# A nanobody interface with a DUF1330 protein

The target is a DUF1330 domain-containing protein from Gammaproteobacteria: MEQKTPAYFIFNVTIHDYEAIKPYQEKVSSTYKPYGGKALVLTNNFETIEGNPLQGHLVILQFEDIQQAHAWHGSKAYQEILPYREKASTTNAWLVEGIFTK

The starting binder is a nanobody (VHH): EVQLLESGGGEVQPGGSLRLSCAASGFTFSIQYMHWYRQAPGKQREWVSTITRNGTTEYASSVKGRFTISRDNAKNTLYLQMSSLRAEDTAVYYCAKEGIDRDRFIMEFYWGQGTLVTVKP

Co-folded model of the target and the binder:
């Protein structure tokens, strides 16, 4: 059996309009679950250990592999709600591969 | 247990001012984003204002320039200073904090019971 390397979408979201972002927040989980996406981190509460404080909201979504992560991000369902987050926030998003885990 | 208790509502004339307070307990207030929402009769609850843990503020366009959100972390209290009040500001005002539904892994809000603000026509 080939081992799969998990993939992580990491979002740091600064929300400027909490009304405008509601449709995204209400629907986003339904868009990633069919691709095996799981929310591992949803927080705006950070303890600064070193360096500059992290600000905004941090979201980490895990996918089985990077192909599923890309498939979700490019999906019709996600792309239809993405403009709500874009209009309401300033966001940085990163996709990284993890280390193989059991 | 998270508790949020709003106060300071009442009746005012157009152009008047009110200061709302929200007493918070059951969580570390100083590190939380805090929000005000309101619900007018027959309408959905709508966002009014947010203050971050670092003191950065955001406002709905309908209240910007008239309302000021602030916090006193030593007293675990959130405030909303409302001025230049209009009839359309009549609503129940709710204090809110963000949280996470650990069973469903989604963001959720914790709400107070609200305080009524009535601006006479």
């Amino acid at each position: 059996m080939e081992q799969k390397t998990p993939a992580y979408f990491i979002f740091n979201v600064t929300i400027h309009d909490y009304e405008a972002i509601k449709p995204y927040q209400e629907k986003v989980s339904s868009t990633y679950k069919p691709y095996g996406g799981k929310a591992l981190v949803l927080t705006n509460n950070f303890e600064t250990i070193e360096g500059n404080p992290l600000q905004g909201h941090l979201v980490i979504l895990q996918f089985e592999d990077i192909q599923q992560a890309h498939a979700w991000h490019g999906s019709k369902a996600y792309q239809e709600i993405l403009p709500y987050r874009e209009k309401a926030s300033t966001t940085n998003a990163w996709l990284v591969e993890g280390i193989f885990t059991k | 247990e998270v508790q949020l208790l709003e106060s300071g509502g009442g009746e005012v004339q157009p152009g008047g001012s009110l200061r709302l307070s929200c007493a918070a307990s059951g969580f570390t207030f100083s590190i939380q984003y805090m929000h005000w929402y309101r619900q007018a009769p027959g309408k959905q609850r709508e966002w009014v204002s947010t203050i971050t843990r670092n003191g950065t503020t955001e406002y709905a366009s309908s209240v910007k320039g008239r309302f000021t959100i602030s916090r006193d972390n030593a007293k675990n209290t959130l405030y909303l200073q409302m001025s230049s009040l209009r009839a359309e500001d009549t609503a129940v005002y709710y204090c809110a904090k963000e949280g996470i539904d650990r069973d469903r892994f989604i963001m959720e809000f914790y709400w107070g019971q609200g305080t009524l603000v009535t601006v006479k026509p």

Residues are numbered sequentially along each chain, not by an antibody scheme. All structures and binding effects described here are computed, and none is measured.

The site on the target combines the hydrophobic surfaces of Tyr18, Ala39 and Leu42 with a polar group made up of Asn44, Asn45 and His57. The nanobody meets it with its three variable loops, CDR1, CDR2 and CDR3, while its framework residue Trp47 lies against target Asp17, Tyr18 and Glu19. Each mutant is made from the best design so far, called the incumbent, and compared with it.

## The polar group and the CDR3 flank

The first mutant combines Arg53Lys in CDR2 with Glu98Asp in CDR3. Arg53 hydrogen-bonds to target Asn45 and the backbone of Phe46, and Glu98 to target Asn44 and His57. The pair is predicted to be deleterious, and the starting design stays. The model cannot place the mutant reliably. Both changes preserve charge, which suggests that reach or geometry matters at one or both positions.

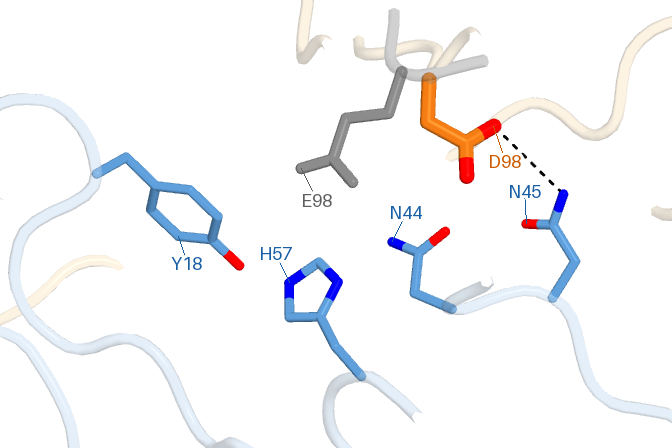
Glu98Asp beside target Tyr18, Asn44, Asn45 and His57, with the old side chain gray, the new one orange and target residues blue. Only one of the repeated predictions is pictured each time, with dashes for its possible hydrogen bonds; some don't hold up in repeat predictions, and the text doesn't count them.

Ile106Glu replaces a CDR3 side chain that only grazes target Leu42. This mutant is more likely to bind, by the model, and becomes the incumbent. Glu106 rests against target Ser29, hydrogen-bonds to it and forms a salt bridge with target Lys33. The gain probably comes from exchanging an underused hydrophobic group for a carboxylate that complements these helical residues.

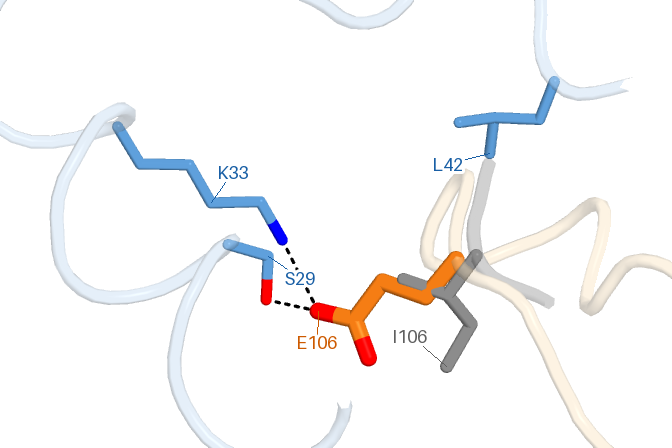
Ile106Glu with target Ser29, Lys33 and Leu42.

Arg53Tyr and Glu58Tyr come together in CDR2. In the incumbent, Arg53 hydrogen-bonds to target Asn45, while Glu58 lies against target His16 and hydrogen-bonds to it. The result is a predicted loss, and neither change is kept. Tyr53 bonds instead to the backbone of target Leu54, and Tyr58 touches His16 without a hydrogen bond. This mutant alone cannot show which exchange is costly.

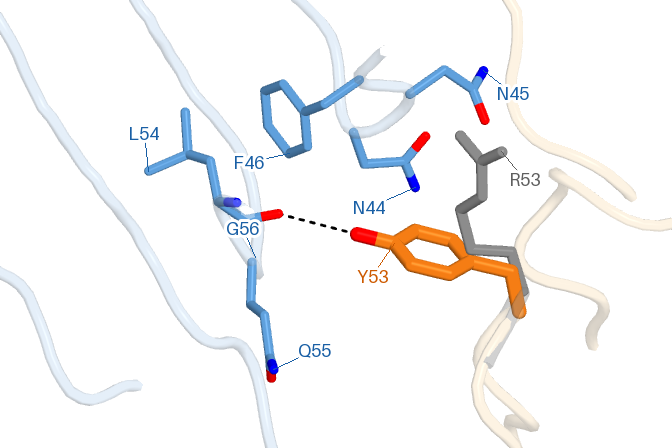
Arg53Tyr among target Asn44, Asn45, Phe46, Leu54, Gln55 and Gly56.

Tyr33Asn and Glu98Ser alter residues with shared partners: the ring of Tyr33, in CDR1, sits against target Asn44 and His57, to which Glu98 hydrogen-bonds. By the model, this mutant is far less likely to bind. It has no dependable bound arrangement, plausibly because the shorter side chains leave the polar group without support.

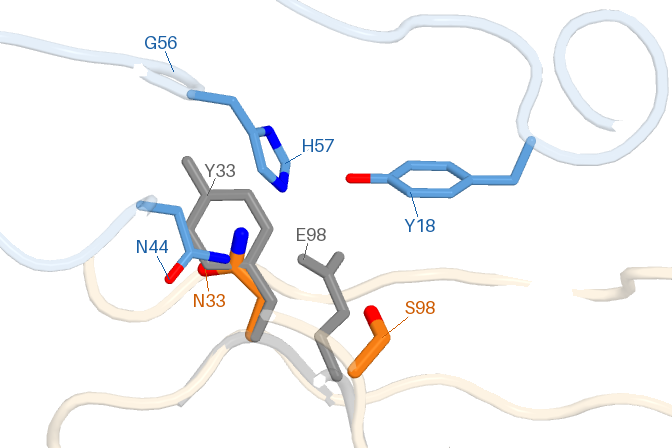
Tyr33Asn and Glu98Ser laid onto the incumbent's pose, near target Tyr18, Asn44, Gly56 and His57.

Arg53Tyr now appears alone, again removing the arginine that bonds to target Asn45. It is predicted to be neutral and is not carried forward. Tyr53 brushes target Asn44, Asn45, Phe46 and Leu54, and binder Met107 loses its contact with target Leu42. The arginine thus seems dispensable, and the loss in the double tyrosine mutant points to Glu58Tyr, alone or in combination.

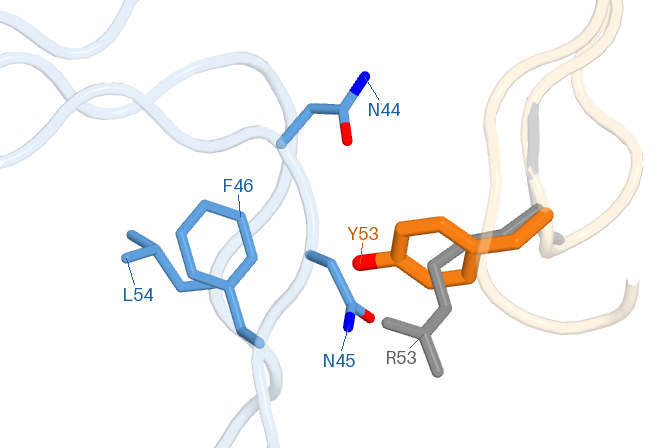
Arg53Tyr with target Asn44, Asn45, Phe46 and Leu54.

## The rings of CDR1

Tyr33Ala removes the ring that lies against target Asn44 and His57. A large predicted loss follows, and no reliable complex emerges. Because this change stands alone, it shows that the model depends on Tyr33. A broad ring can pack closely even against polar side chains, and a methyl group probably leaves that space empty.

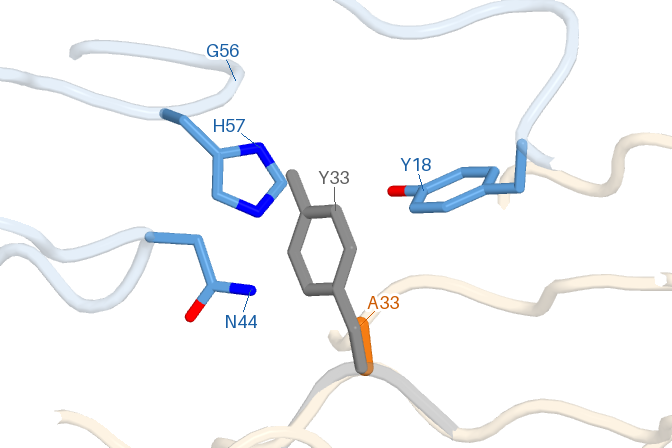
Tyr33Ala laid onto the incumbent's pose, with target Tyr18, Asn44, Gly56 and His57.

His35Trp enlarges a ring that rests on target Tyr18. The change is predicted to be strongly deleterious, so the incumbent stands. With no trustworthy placement there are no new contacts to inspect, but the indole may be too large for the space the imidazole occupies.

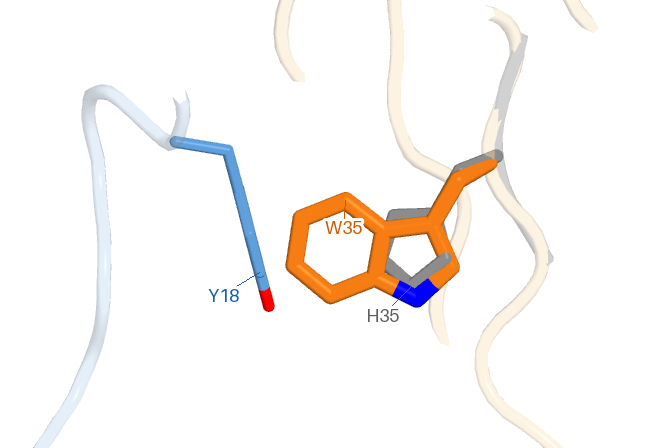
His35Trp laid onto the incumbent's pose, beside target Tyr18.

## The strand at target Ala39 and the CDR2 surface

Phe105Arg changes a CDR3 residue that, in the incumbent, only skims target Tyr32, Ala39 and Leu42. It brings a predicted gain and joins Glu106 in the new incumbent. Arg105 lies along target Lys38 and Ala39 and hydrogen-bonds to the Ala39 backbone. Its positive charge sits close to that of Lys38, but the packing and backbone bond apparently outweigh the repulsion.

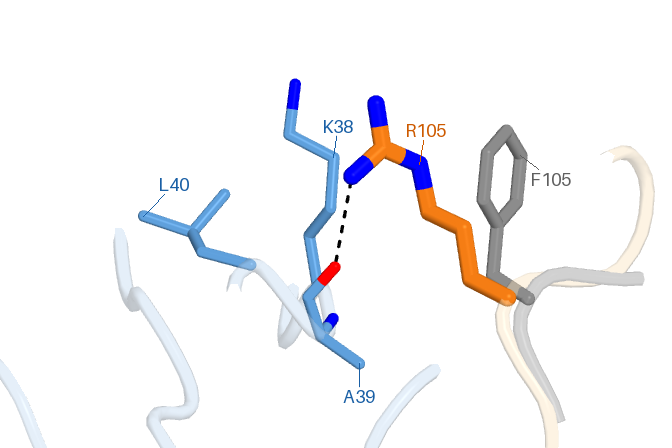
Phe105Arg beside target Lys38, Ala39 and Leu40.

Asn54His alters a CDR2 residue with no persistent target contact. The model finds the mutant about as likely to bind as the incumbent, which stays. His54 makes only a glancing approach to target Gln55, probably too little to matter.

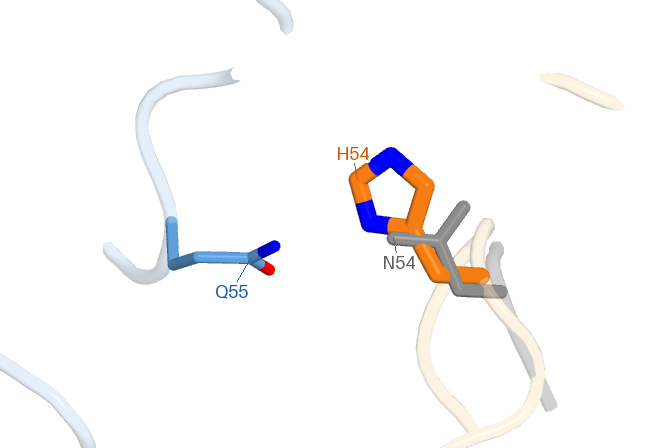
Asn54His near target Gln55.

Asn54Glu puts a negative charge at the same unengaged position. This too is predicted to be neutral and is not kept. Glu54 finds no steady partner, although binder Tyr33 gains a hydrogen bond to the backbone of target Gly56. Position 54 appears to lie outside the working interface.

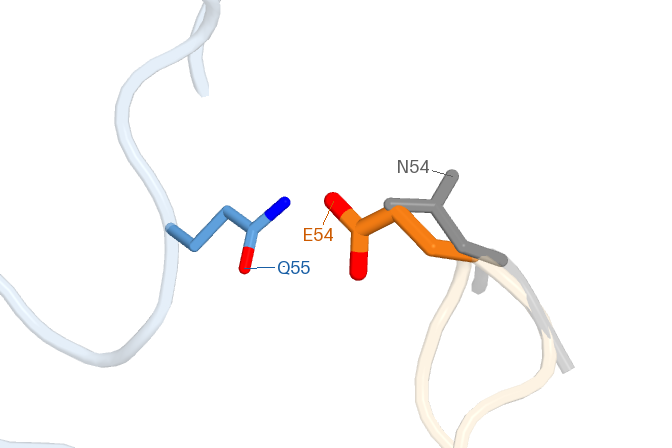
Asn54Glu near target Gln55.

Thr50Val exchanges a hydroxyl for a methyl group in a CDR2 residue that touches target Tyr18. There is no predicted gain or loss, and threonine stays. Val50 keeps the contact, suggesting that the hydroxyl is unnecessary. Binder Glu98 adds a hydrogen bond to Tyr18 without evident benefit.

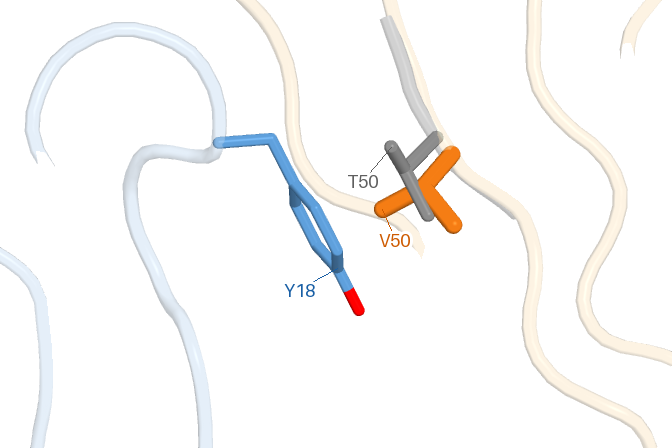
Thr50Val against target Tyr18.

Arg105Ile replaces the arginine that runs along target Lys38 and Ala39 and bonds to the latter's backbone. The mutant is less likely to bind, by the model. Ile105 scarcely reaches target Ala39 and Leu42. Like phenylalanine, it has no side-chain hydrogen-bond donor, and relief from the nearby like charge seems not to repay the lost contacts.

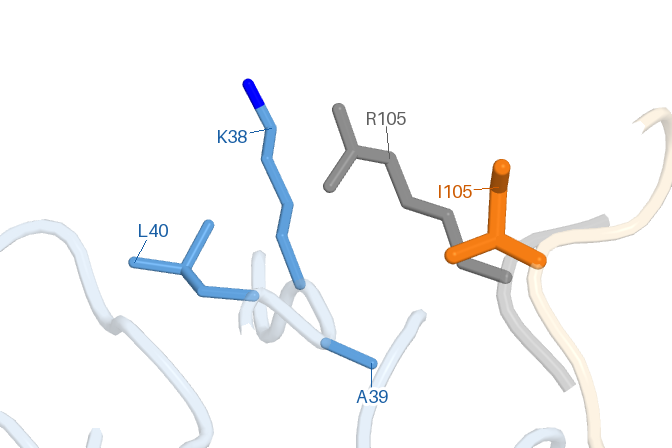
Arg105Ile beside target Lys38, Ala39 and Leu40.

## The contact at target Leu42

Tyr33Asn is next paired with Ile100Thr. Tyr33 covers target Asn44 and His57, while Ile100, in CDR3, leans on target Leu42. The predicted loss is large, and the model settles on no clear binding arrangement. Given the alanine result, losing the Tyr33 ring may be explanation enough, so the effect of Thr100 remains unknown.

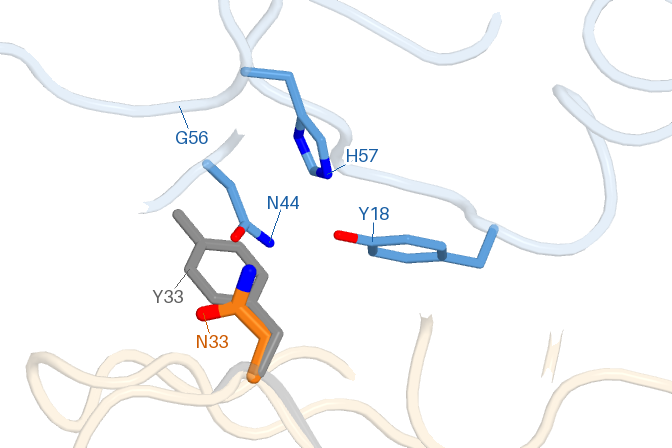
Tyr33Asn laid onto the incumbent's pose, with target Tyr18, Asn44, Gly56 and His57.

Ile100Tyr and Arg105Leu change both the residue on target Leu42 and the one on target Lys38 and Ala39. Together they are predicted to be strongly deleterious. Tyr100 still meets Leu42, whereas Leu105 loses the backbone bond and merely grazes Ala39 and Leu42. The loss exceeds that of Arg105Ile, so the bulky tyrosine may add a cost, but neither change is tested alone.

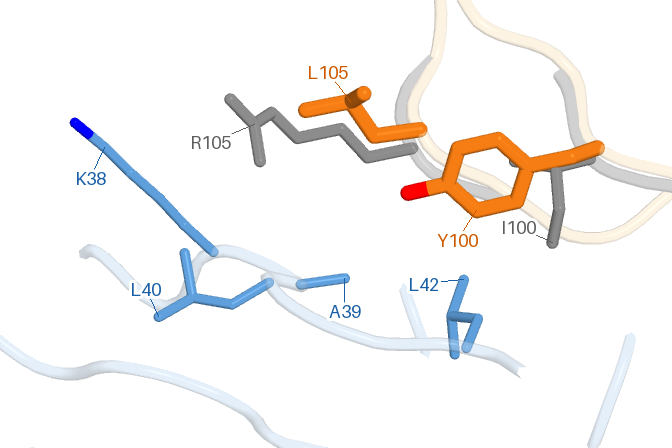
Ile100Tyr and Arg105Leu with target Lys38, Ala39, Leu40 and Leu42.

Ile100Val trims one carbon from the side chain touching target Leu42. Predicted binding is essentially unchanged, and the incumbent keeps isoleucine. Val100 maintains the contact, so a smaller branched hydrophobic group appears sufficient.

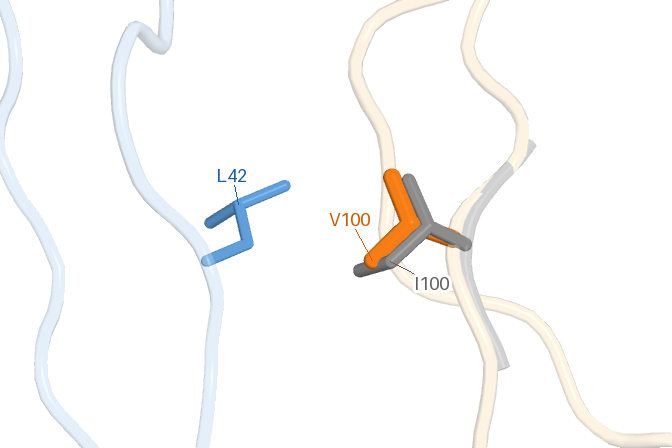
Ile100Val against target Leu42.

## Around target Tyr18 and His16

Thr50Met lengthens the side chain that rests on target Tyr18. The predicted effect is neutral, and the change is not adopted. Met50 also lies against Tyr18, binder Glu98 gains a hydrogen bond to that tyrosine, and Arg105 loses its packing against target Ala39. Methionine's flexibility probably lets it fit despite its length.

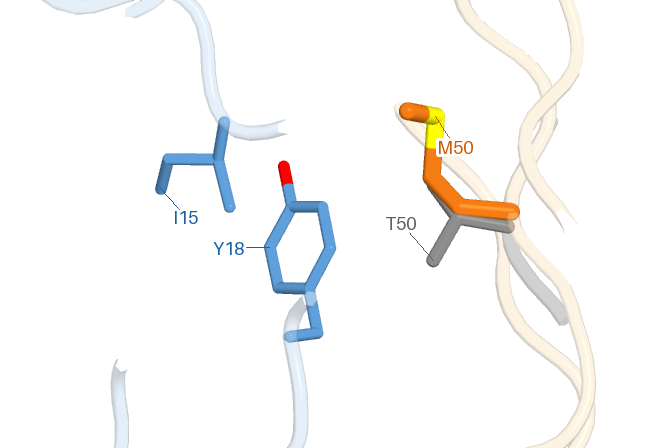
Thr50Met with target Ile15 and Tyr18.

Ile31Tyr and Thr50Trp introduce aromatic rings where Ile31, in CDR1, touches target Asn45 and Thr50 touches target Tyr18. The model makes this mutant far less likely to bind and cannot position it with confidence. A rigid indole may crowd a space that accepts threonine, valine and methionine, although Tyr31 could also be responsible.

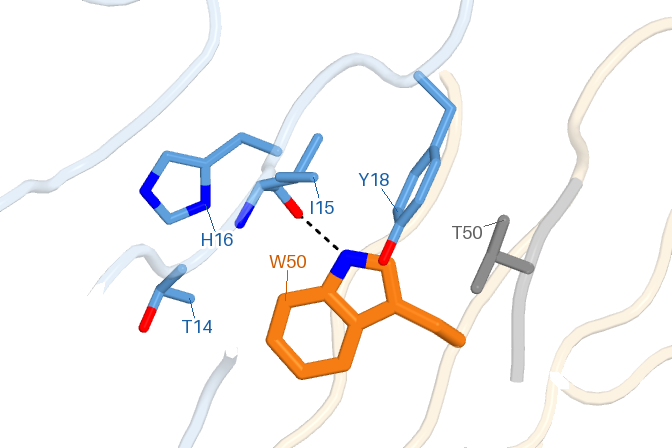
Thr50Trp with target Thr14, Ile15, His16 and Tyr18.

Thr50Trp is then combined with Glu98Tyr, altering the contact with target Tyr18 and the carboxylate that bonds to target Asn44 and His57. The outcome is a large predicted loss, again without a reliable complex. Trp50 is common to this mutant and the previous one, which strengthens the suspicion of crowding, but replacing Glu98 could be damaging in itself.

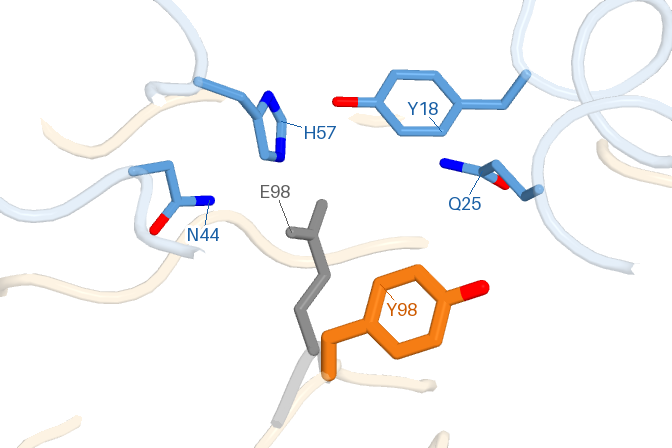
Glu98Tyr laid onto the incumbent's pose, with target Tyr18, Gln25, Asn44 and His57.

Arg53Asn and Glu58Ile replace the arginine bonded to target Asn45 and the glutamate that touches and bonds to target His16. The pair is predicted to be beneficial, and the mutant becomes the incumbent. Asn53 hydrogen-bonds to the backbone of target Asn44, and Ile58 sits against both His16 and target Tyr18. Elsewhere in the binder, Glu98 gains a bond to Tyr18 and Arg105 loses its packing against target Ala39. Those same shifts accompany the neutral Thr50Met, so the new CDR2 contacts are the likelier cause, though the credit cannot be divided between the changes.

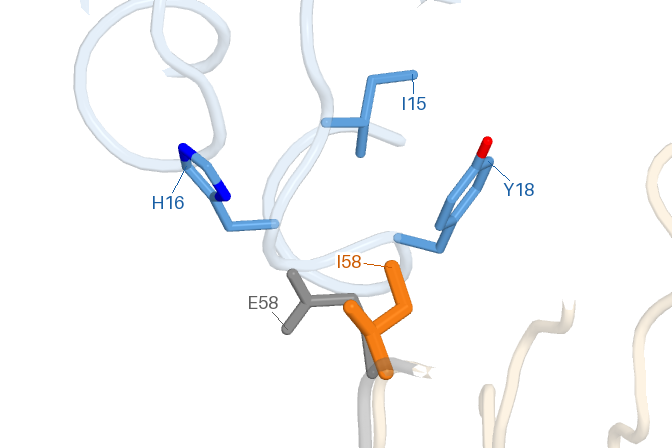
Glu58Ile with target Ile15, His16 and Tyr18.

## The interface as a whole

The best design carries Arg53Asn, Glu58Ile, Phe105Arg and Ile106Glu. By the model, it is far more likely to bind than the starting nanobody, and its interface is predicted with confidence.

Its sequence is: EVQLLESGGGEVQPGGSLRLSCAASGFTFSIQYMHWYRQAPGKQREWVSTITNNGTTIYASSVKGRFTISRDNAKNTLYLQMSSLRAEDTAVYYCAKEGIDRDRREMEFYWGQGTLVTVKP

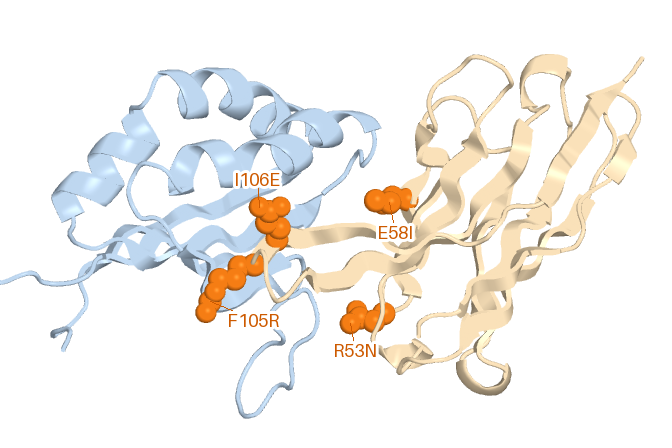
The final complex, with the target pale blue, the binder pale orange and the side chains that differ from the start as orange spheres.

The predictions favor a binder that covers target Asn44 and His57 with the ring of Tyr33 and reaches them with the carboxylate of Glu98. The evidence for Tyr33 is direct, whereas Glu98 is only ever changed alongside another residue. Target Tyr18 is surrounded by binder His35, Trp47, Thr50, Ile58 and Phe109. Here the model prefers histidine to tryptophan at 35 and accepts a small or flexible side chain at 50. It also favors a branched hydrophobic isoleucine at 58 when paired with a short polar asparagine at 53.

In CDR3, the favored side chains are a glutamate at 106 for target Ser29 and Lys33, an arginine at 105 that reaches the backbone of target Ala39, and isoleucine or valine at 100 against target Leu42. Binder position 54 is indifferent to the changes tried. The predictions argue against shrinking Tyr33, enlarging His35 or placing a hydrophobic residue at 105. On the weaker evidence of paired changes, they also discourage replacing Glu98 and putting large aromatic residues at 31, 50, 58 or 100.